# Reshaping a minibinder for a plant hydrolase fold

The starting design was a 78-residue minibinder that lay against its target with a strand and a helix. That target was an alpha/beta hydrolase fold-3 domain-containing protein from flowering plants (Mesangiospermae).

Target sequence: MEVTNIAQKSPSLPWKTRLTVSILCAATDASQRRDGTVNRRLLGFFNFKAPPNPNPINGVETSDITADPSRNLWFRLFVPTNPDQTLPVIVFFHGGGFVYLTADSKAYDAVCRRFARKVPAIVVSVNYRLAPEHRYPAQYDDGFDVLKFLDDNKSQVLPENADLSRCFLAGDSAGANLAHHVAYRAAESNFQKLKA

Starting binder: MIYVVAIRVEGVPGLEVPLISGDELVEVEAEDPPSEPSPEFIAALFDLMIELIARLRDREIRRLRVRYEDGRFVVEEE

This is the structural model for those sequences.
Amino acid sequence: MEVTNIAQKSPSLPWKTRLTVSILCAATDASQRRDGTVNRRLLGFFNFKAPPNPNPINGVETSDITADPSRNLWFRLFVPTNPDQTLPVIVFFHGGGFVYLTADSKAYDAVCRRFARKVPAIVVSVNYRLAPEHRYPAQYDDGFDVLKFLDDNKSQVLPENADLSRCFLAGDSAGANLAHHVAYRAAESNFQKLKA
Amino acid sequence: MIYVVAIRVEGVPGLEVPLISGDELVEVEAEDPPSEPSPEFIAALFDLMIELIARLRDREIRRLRVRYEDGRFVVEEE
Repeated sequence: MEVTNIAQKSPSLPWKTRLTVSILCAATDASQRRDGTVNRRLLGFFNFKAPPNPNPINGVETSDITADPSRNLWFRLFVPTNPDQTLPVIVFFHGGGFVYLTADSKAYDAVCRRFARKVPAIVVSVNYRLAPEHRYPAQYDDGFDVLKFLDDNKSQVLPENADLSRCFLAGDSAGANLAHHVAYRAAESNFQKLKA
Repeated sequence: MIYVVAIRVEGVPGLEVPLISGDELVEVEAEDPPSEPSPEFIAALFDLMIELIARLRDREIRRLRVRYEDGRFVVEEE
């Protein structure tokens, strides 16, 4: 079997996404108060969000699953609708300095949908708690606890073709930091399926 | 093993993406990186992550070289 390299692919970022990013950057600058708190009302107004959609968009269904209601820990699950094989699981951590954005931010919804479609993969996009309201180590605990939740509840929350033994932690900026920390902690921990 | 797919781009402040992959080390070298990453560069980083995961899901890869040119990352396997 010949391994086929990816087809020539030029990155394409829709103009609406580019505009949304510019507006959010301006809002984050304006949201910082002198006492170190964050104006969440202002950020919330400019943090354009996408709802989950059980009807596929670009061949990917989405749903939101609560991992721990006591701290509002949830994730968005991205499931390709026409897989012809067992799929890896990507646990994704969004960026934003641990202060900004959410798993349902429109840009991150689009990015994770692209991951799900293109790899292909099952994507778990984690909505972790944000600073300064929730300080270290809240973000890291949330990331690790989603891994534990997936391992403990695979058959209830993931489709049958999800392969937790092929788990990838991914993220950008703060999310990459989170992915690295969670992976390090997970290496010292026991899992049934995730490290099999 | 849990795989971490994250990319560190040397010389780009505030864009630190550590990459851990089993016994693999993947280094990303960007020639003349911008002083501030553009939305197009960020989109290219996500496409690189997609490509890395797609390559790693089915097989063990020991080393990759990655270059940034013409608005996208080019990946070469050893």

The binder's first strand paired with a target strand, Y3 and V5 making backbone hydrogen bonds along the target's C167 to L169. On the binder's helix, F46, M49, I50, I53 and L56 covered a largely hydrophobic surface around target F115 and F168, while D47 formed a salt bridge with target R114.

All structures and binding outcomes here were computed, and none was measured experimentally. Each round made replacements in the best design so far, called the reference.

## Round 1: I20V and S35D

Carrying I20V and S35D, the binder was predicted to bind about as well as the reference. I20 had only grazed target H180, the shorter valine made no lasting contact, and loop position 35 stayed out of the interface. Neither replacement was kept.

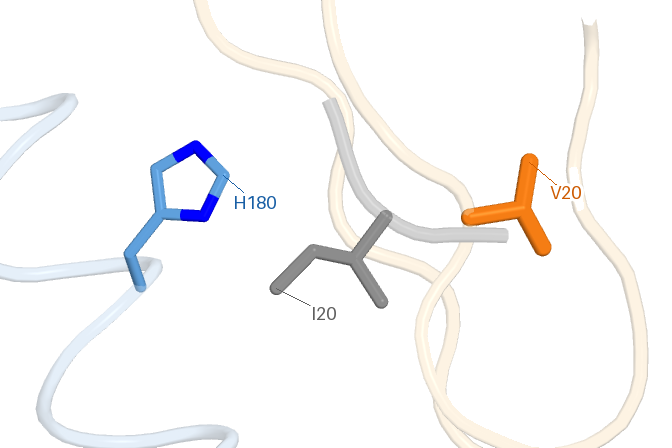
I20V near target H180, with the old side chain gray, the new one orange and target residues blue. Dashes in these pictures mark polar contacts in a single prediction; the text follows the consensus of the predictions, so the two can differ.

## Round 2: Y3F, A44G and D47A

In silico, the affinity of the Y3F, A44G, D47A variant declined relative to the reference. F3 kept the strand pairing but, lacking a hydroxyl, lost the hydrogen bond to target R166. A47 gave up the salt bridge to target R114, and glycine tends to destabilize helices. New contacts near the target's N-terminus apparently did not compensate.

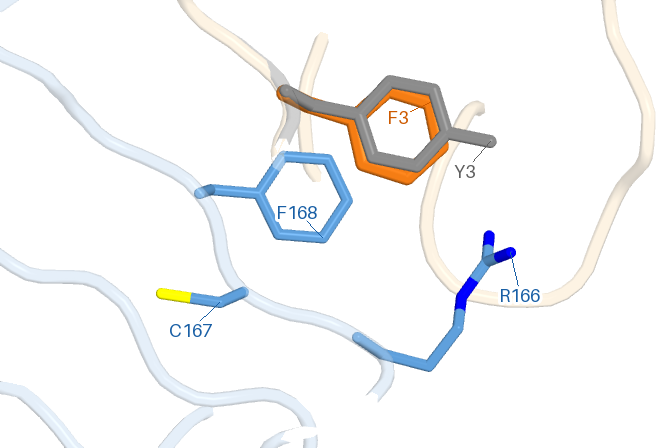
Y3F beside target R166, C167 and F168.

## Round 3: E40F and E51F

When E40F and E51F were introduced, the prediction was looser binding. Neither glutamate had engaged the target much, and the new rings rested on target S12 and I6. Elsewhere, binder P18 left target H180, and binder R59 approached the like-charged target R166. Those changes may have outweighed the added packing.

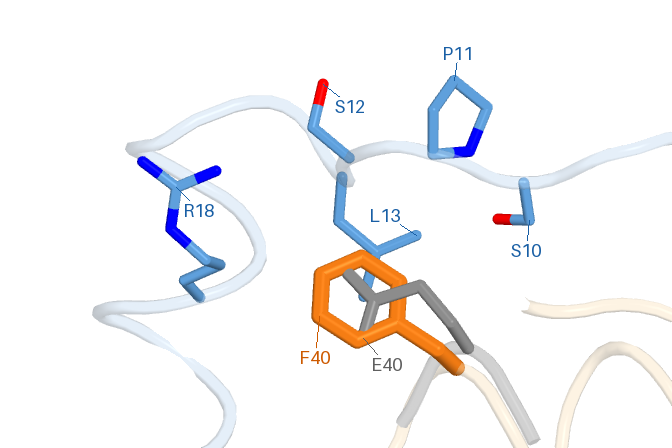
E40F with target S10 through L13 and R18.

## Round 4: Y3R and D58G

Benchmarked against the reference, the Y3R, D58G variant ranked about equally for predicted binding and was not kept. The pose shifted and the hydrogen bond to target R166 disappeared, but R3 preserved the backbone pairing and the packing against target F168. Position 58 still only brushed target R166. The tyrosine itself thus seemed dispensable.

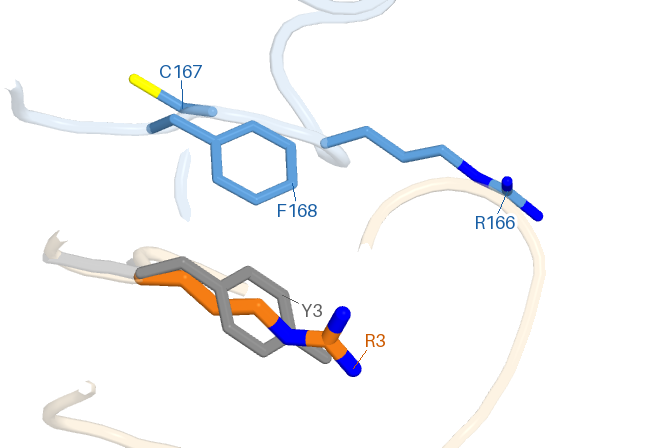
Y3R beside target R166, C167 and F168.

## Round 5: E51K, R55E and R59D

Carrying E51K, R55E and R59D, the design was expected to be a weaker binder than the reference. Positions 51 and 55 had no stable target contact before or after, while D59 turned a glancing contact with target R166 into a salt bridge. However, binder M49 lost its packing with target A170, and binder R57 its hydrogen bond to target P120.

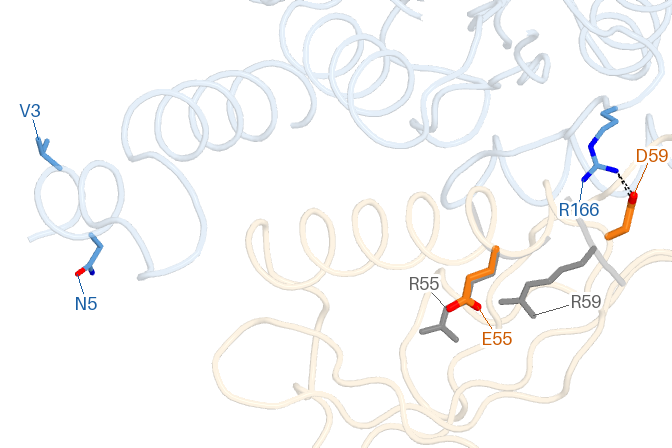
R55E and R59D with target V3, N5 and R166.

## Round 6: M1L, A54E and L56S

The computed affinity of the M1L, A54E, L56S variant fell below that of the reference. L1 gained backbone hydrogen bonds to target S165, C167 and L194, but E54 only skimmed target K118 and V119. S56 still met target F168, though with less hydrophobic surface than leucine. Binder I2 and P18 also lost packing, so the cost could have had several sources.

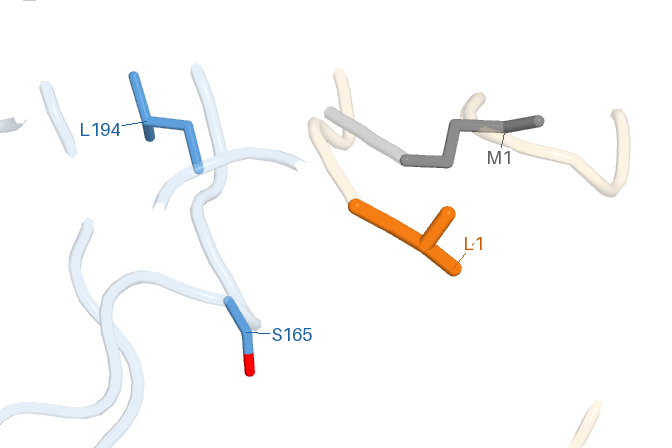
M1L near target S165 and L194.

## Round 7: D47Q, R57L and R59L

Introducing D47Q, R57L and R59L gave far looser predicted binding. D47 had paired with target R114, R57 had hydrogen-bonded to the backbone of target V119 and P120, and R59 had grazed target R166. The variant could not be placed reliably on the target, leaving no new contacts to explain the drop.

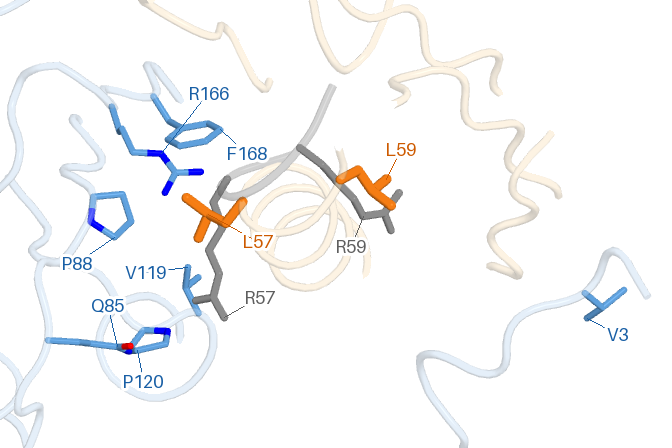
R57L and R59L with target P88, V119, P120, R166 and F168.

## Round 8: P18I and A54R

Set against the reference, the P18I, A54R variant ranked higher for predicted binding. A54 had hardly reached target V119, whereas the long arginine lay against it and donated hydrogen bonds to the backbone of target K118 and V119. I18 touched target H180 more lightly than proline had, and binder R57 lost its bond to target P120. R54 looked the likelier contributor, although it was never tested alone. Both replacements entered the new reference.

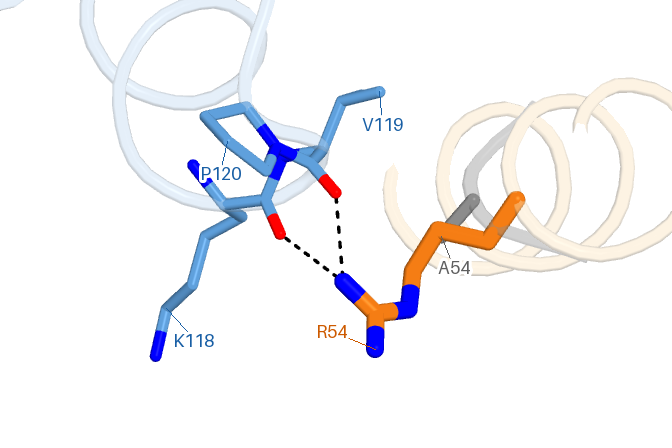
A54R beside target K118, V119 and P120.

## Round 9: F46L and L56R

With F46L and L56R, the binder was predicted to be far weaker than the new reference. F46 had spanned target F92, V111, F115 and D172, but leucine reached only V111 and F115. Nearby, binder M49 lost target A170 and G171. R56 stayed against target F168 while bringing a charge to it. A less well filled hydrophobic patch was a plausible cause.

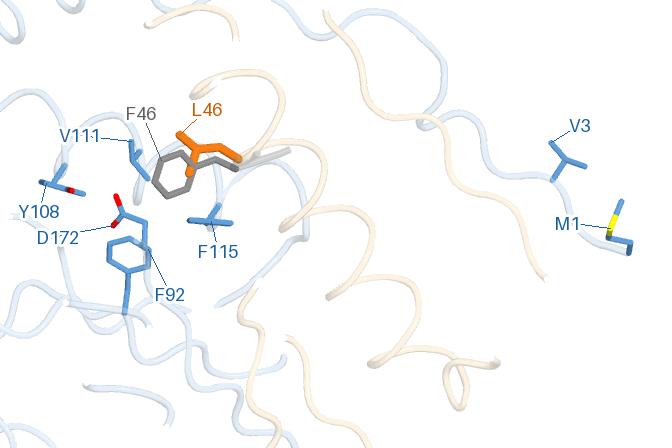
F46L among target F92, Y108, V111, F115 and D172.

## Round 10: A6R, I7L and I53G

In silico, affinity declined sharply with A6R, I7L and I53G. Glycine removed a side chain that had nestled among target I90, F115, V119 and F168. R6 lost alanine's fit against target A176, and L7 lacked the backbone bonds that I7 made to target G171 and S173. The binder shifted and lost its pairing with target L169, so both helix and strand were disturbed.

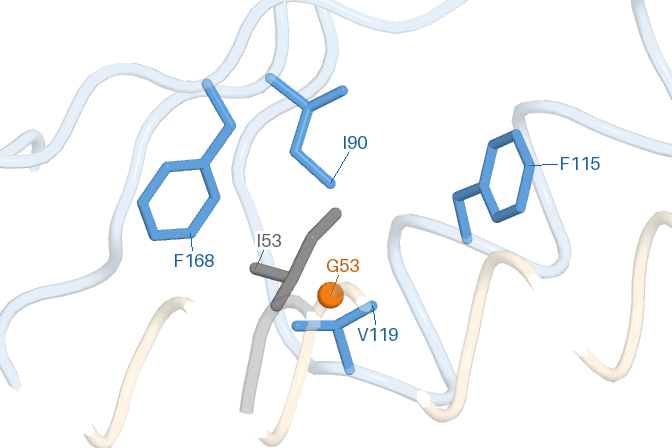
I53G with target I90, F115, V119 and F168.

## Round 11: I2N, M49Q and L56Q

Once I2N, M49Q and L56Q were introduced, modelled binding became much looser. I2 had rested on target L169, L194 and K195, while asparagine made only faint contacts. Q49 kept target F115 but traded its other packing for a hydrogen bond to target G171, and Q56 remained on target F168. The strand lost some backbone bonds and gained another. Polar amides probably suited this greasy surface poorly.

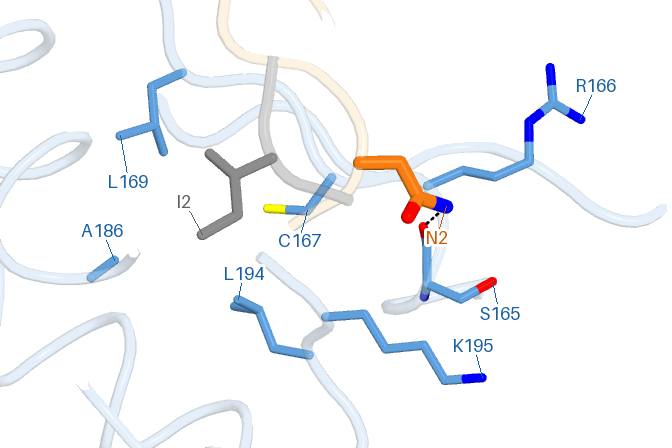
I2N near target C167, L169, L194 and K195.

## Round 12: M1I, V5P and L56E

Benchmarked against the reference, the M1I, V5P, L56E variant ranked far lower for predicted binding. Proline has no backbone NH to donate, and P5 lost valine's pairing with target L169. The pose moved, and binder positions 1 and 3 lost their backbone bonds too. E56 stayed on target F168 and bonded through its backbone to target R166. The unzipped strand was the likeliest explanation.

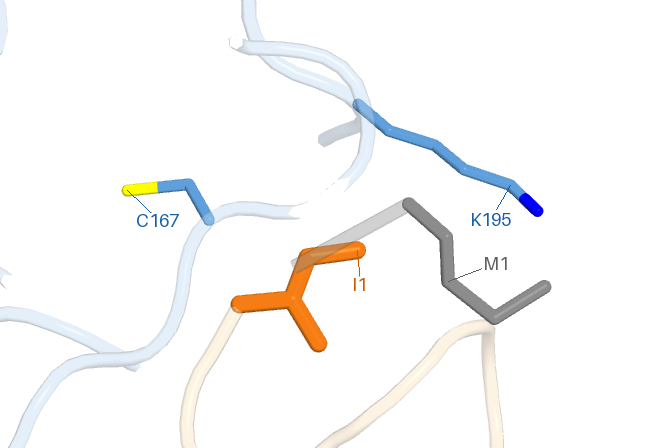
M1I near target C167 and K195, with the old binder overlaid on the new pose.

## Round 13: R8T, G11D and D58A

Carrying R8T, G11D and D58A, the design was predicted to bind more weakly than the reference. R8 had leaned on target A176, while the shorter threonine merely grazed target S173. A58 lost a slight contact with target R166. Position 11 had no stable contact either way, though replacing a glycine can strain a loop.

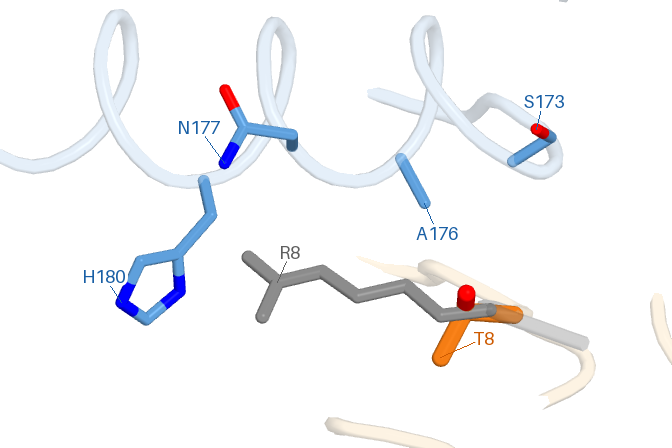
R8T with target S173, A176, N177 and H180.

## Round 14: I2R, Y3W and I53T

The computed affinity of the I2R, Y3W, I53T variant dropped relative to the reference. In a shifted pose, R2 lost all of isoleucine's packing, and W3 kept target F168 and L169 but no longer paired with target C167. The smaller, more polar T53 held most of isoleucine's neighbors but lost target F115. Any of these could have contributed.

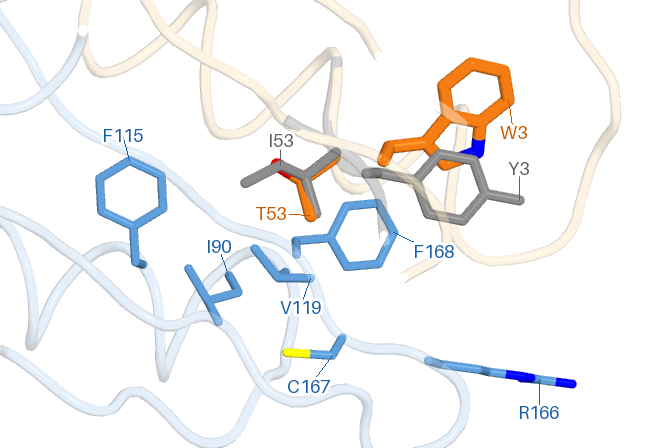
I53T and Y3W with target I90, F115, V119, R166, C167 and F168.

## Round 15: E40S, R54M and D58G

Introducing E40S, R54M and D58G loosened predicted binding. Methionine still lay against target V119 but could not make arginine's hydrogen bonds to the backbone there. S40 and G58 lost only marginal contacts, with target P11 and R166. This supported a role for the polar tip of binder R54, without isolating it.

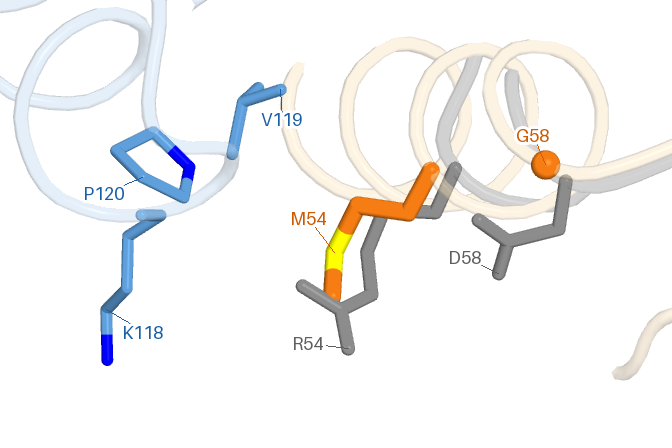
R54M and D58G with target K118, V119 and P120.

## Round 16: M1Y, F46I and R57E

Compared with the reference, the M1Y, F46I, R57E variant ranked far lower for modelled binding. Y1 added backbone pairing with target C167, and E57 swapped a hydrogen bond to target V119 for a salt bridge with target R166. But I46, like L46 earlier, lost target F92 and D172, again suggesting that the aromatic ring mattered.

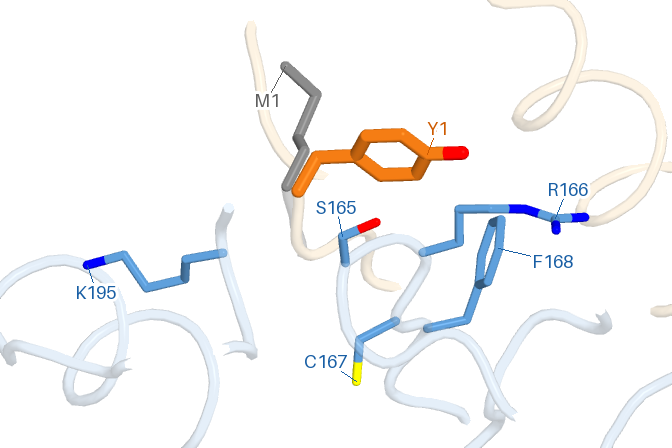
M1Y beside target S165 through F168 and K195.

## Round 17: L25E, P37I and R57L

Carrying L25E, P37I and R57L, the binder was predicted to be far stronger than the reference, and it became the new one. L57 gave up arginine's hydrogen bonds and settled against target P88, R166 and F168, plausibly extending the hydrophobic patch while removing a positive charge near R166. Neither loop position had engaged the target before, and now only E25 brushed it, at Y184. Binder V5 and R8 gained packing with target F168 and S173, respectively.

R57L had also been part of the steep decline in round 7. Its effect may have depended on its neighbors, or the accompanying replacements may have driven either result.

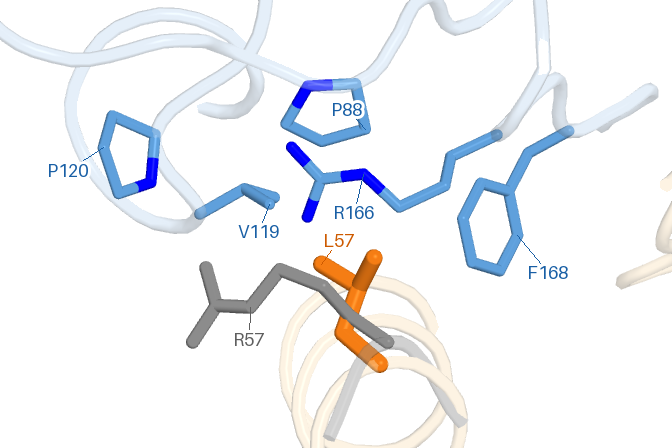
R57L among target P88, V119, P120, R166 and F168.

## Round 18: Y3E, I18Q and E40V

In silico, the affinity of the Y3E, I18Q, E40V variant declined relative to the reference. E3 kept the strand pairing and gained a salt bridge to target R166, but V40 lost the one that E40 by now made with target R18. Q18 touched target H180 less fully than isoleucine had, and binder V5 lost target F168. The losses apparently outweighed the gain.

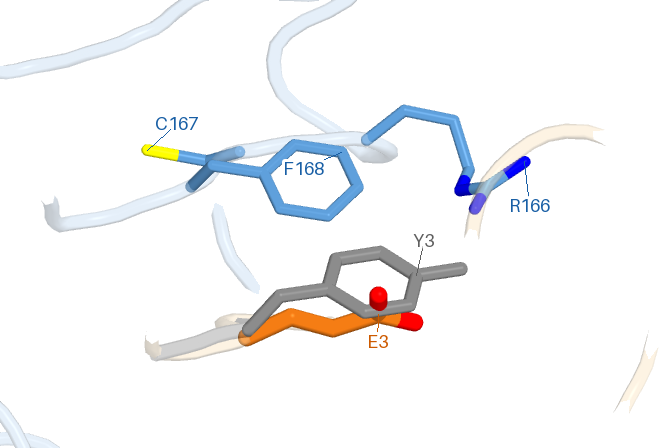
Y3E beside target R166, C167 and F168.

## The best design

The round 17 design was best overall, with far stronger predicted binding than the start. It carried P18I, L25E, P37I, A54R and R57L.

Final binder: MIYVVAIRVEGVPGLEVILISGDEEVEVEAEDPPSEISPEFIAALFDLMIELIRRLLDREIRRLRVRYEDGRFVVEEE

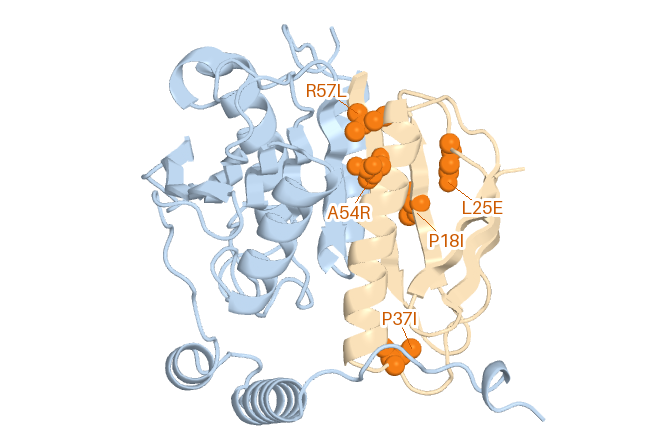
The final complex, with the target pale blue, the binder pale orange and side chains that differ from the start as orange spheres.

## What this target wants from a binder

Because replacements always came in groups, preferences at single positions are inferences. The predictions favored a binder strand whose positions 1, 3, 5 and 7 paired through the backbone with target S165 to S173. Its preferred side chains included a hydrophobic I2, a small A6 and a long R8, with I18 resting on target H180 from the second strand.

On the binder's helix, they favored an aromatic F46 reaching target F92, and hydrophobic M49, I50, I53, L56 and L57 covering the surface around target F115 and F168. Polar contacts framed this patch: binder R54 bonded to the backbone of target K118 and V119, and the binder's acidic E40 and D47 paired with target R18 and R114.

The predictions argued against proline in the binder's pairing strand, smaller side chains at 46 or 53, and polar ones at 2, 49 or 56. They also gave little reason to chase a salt bridge with target R166, since every variant that gained one ranked lower overall.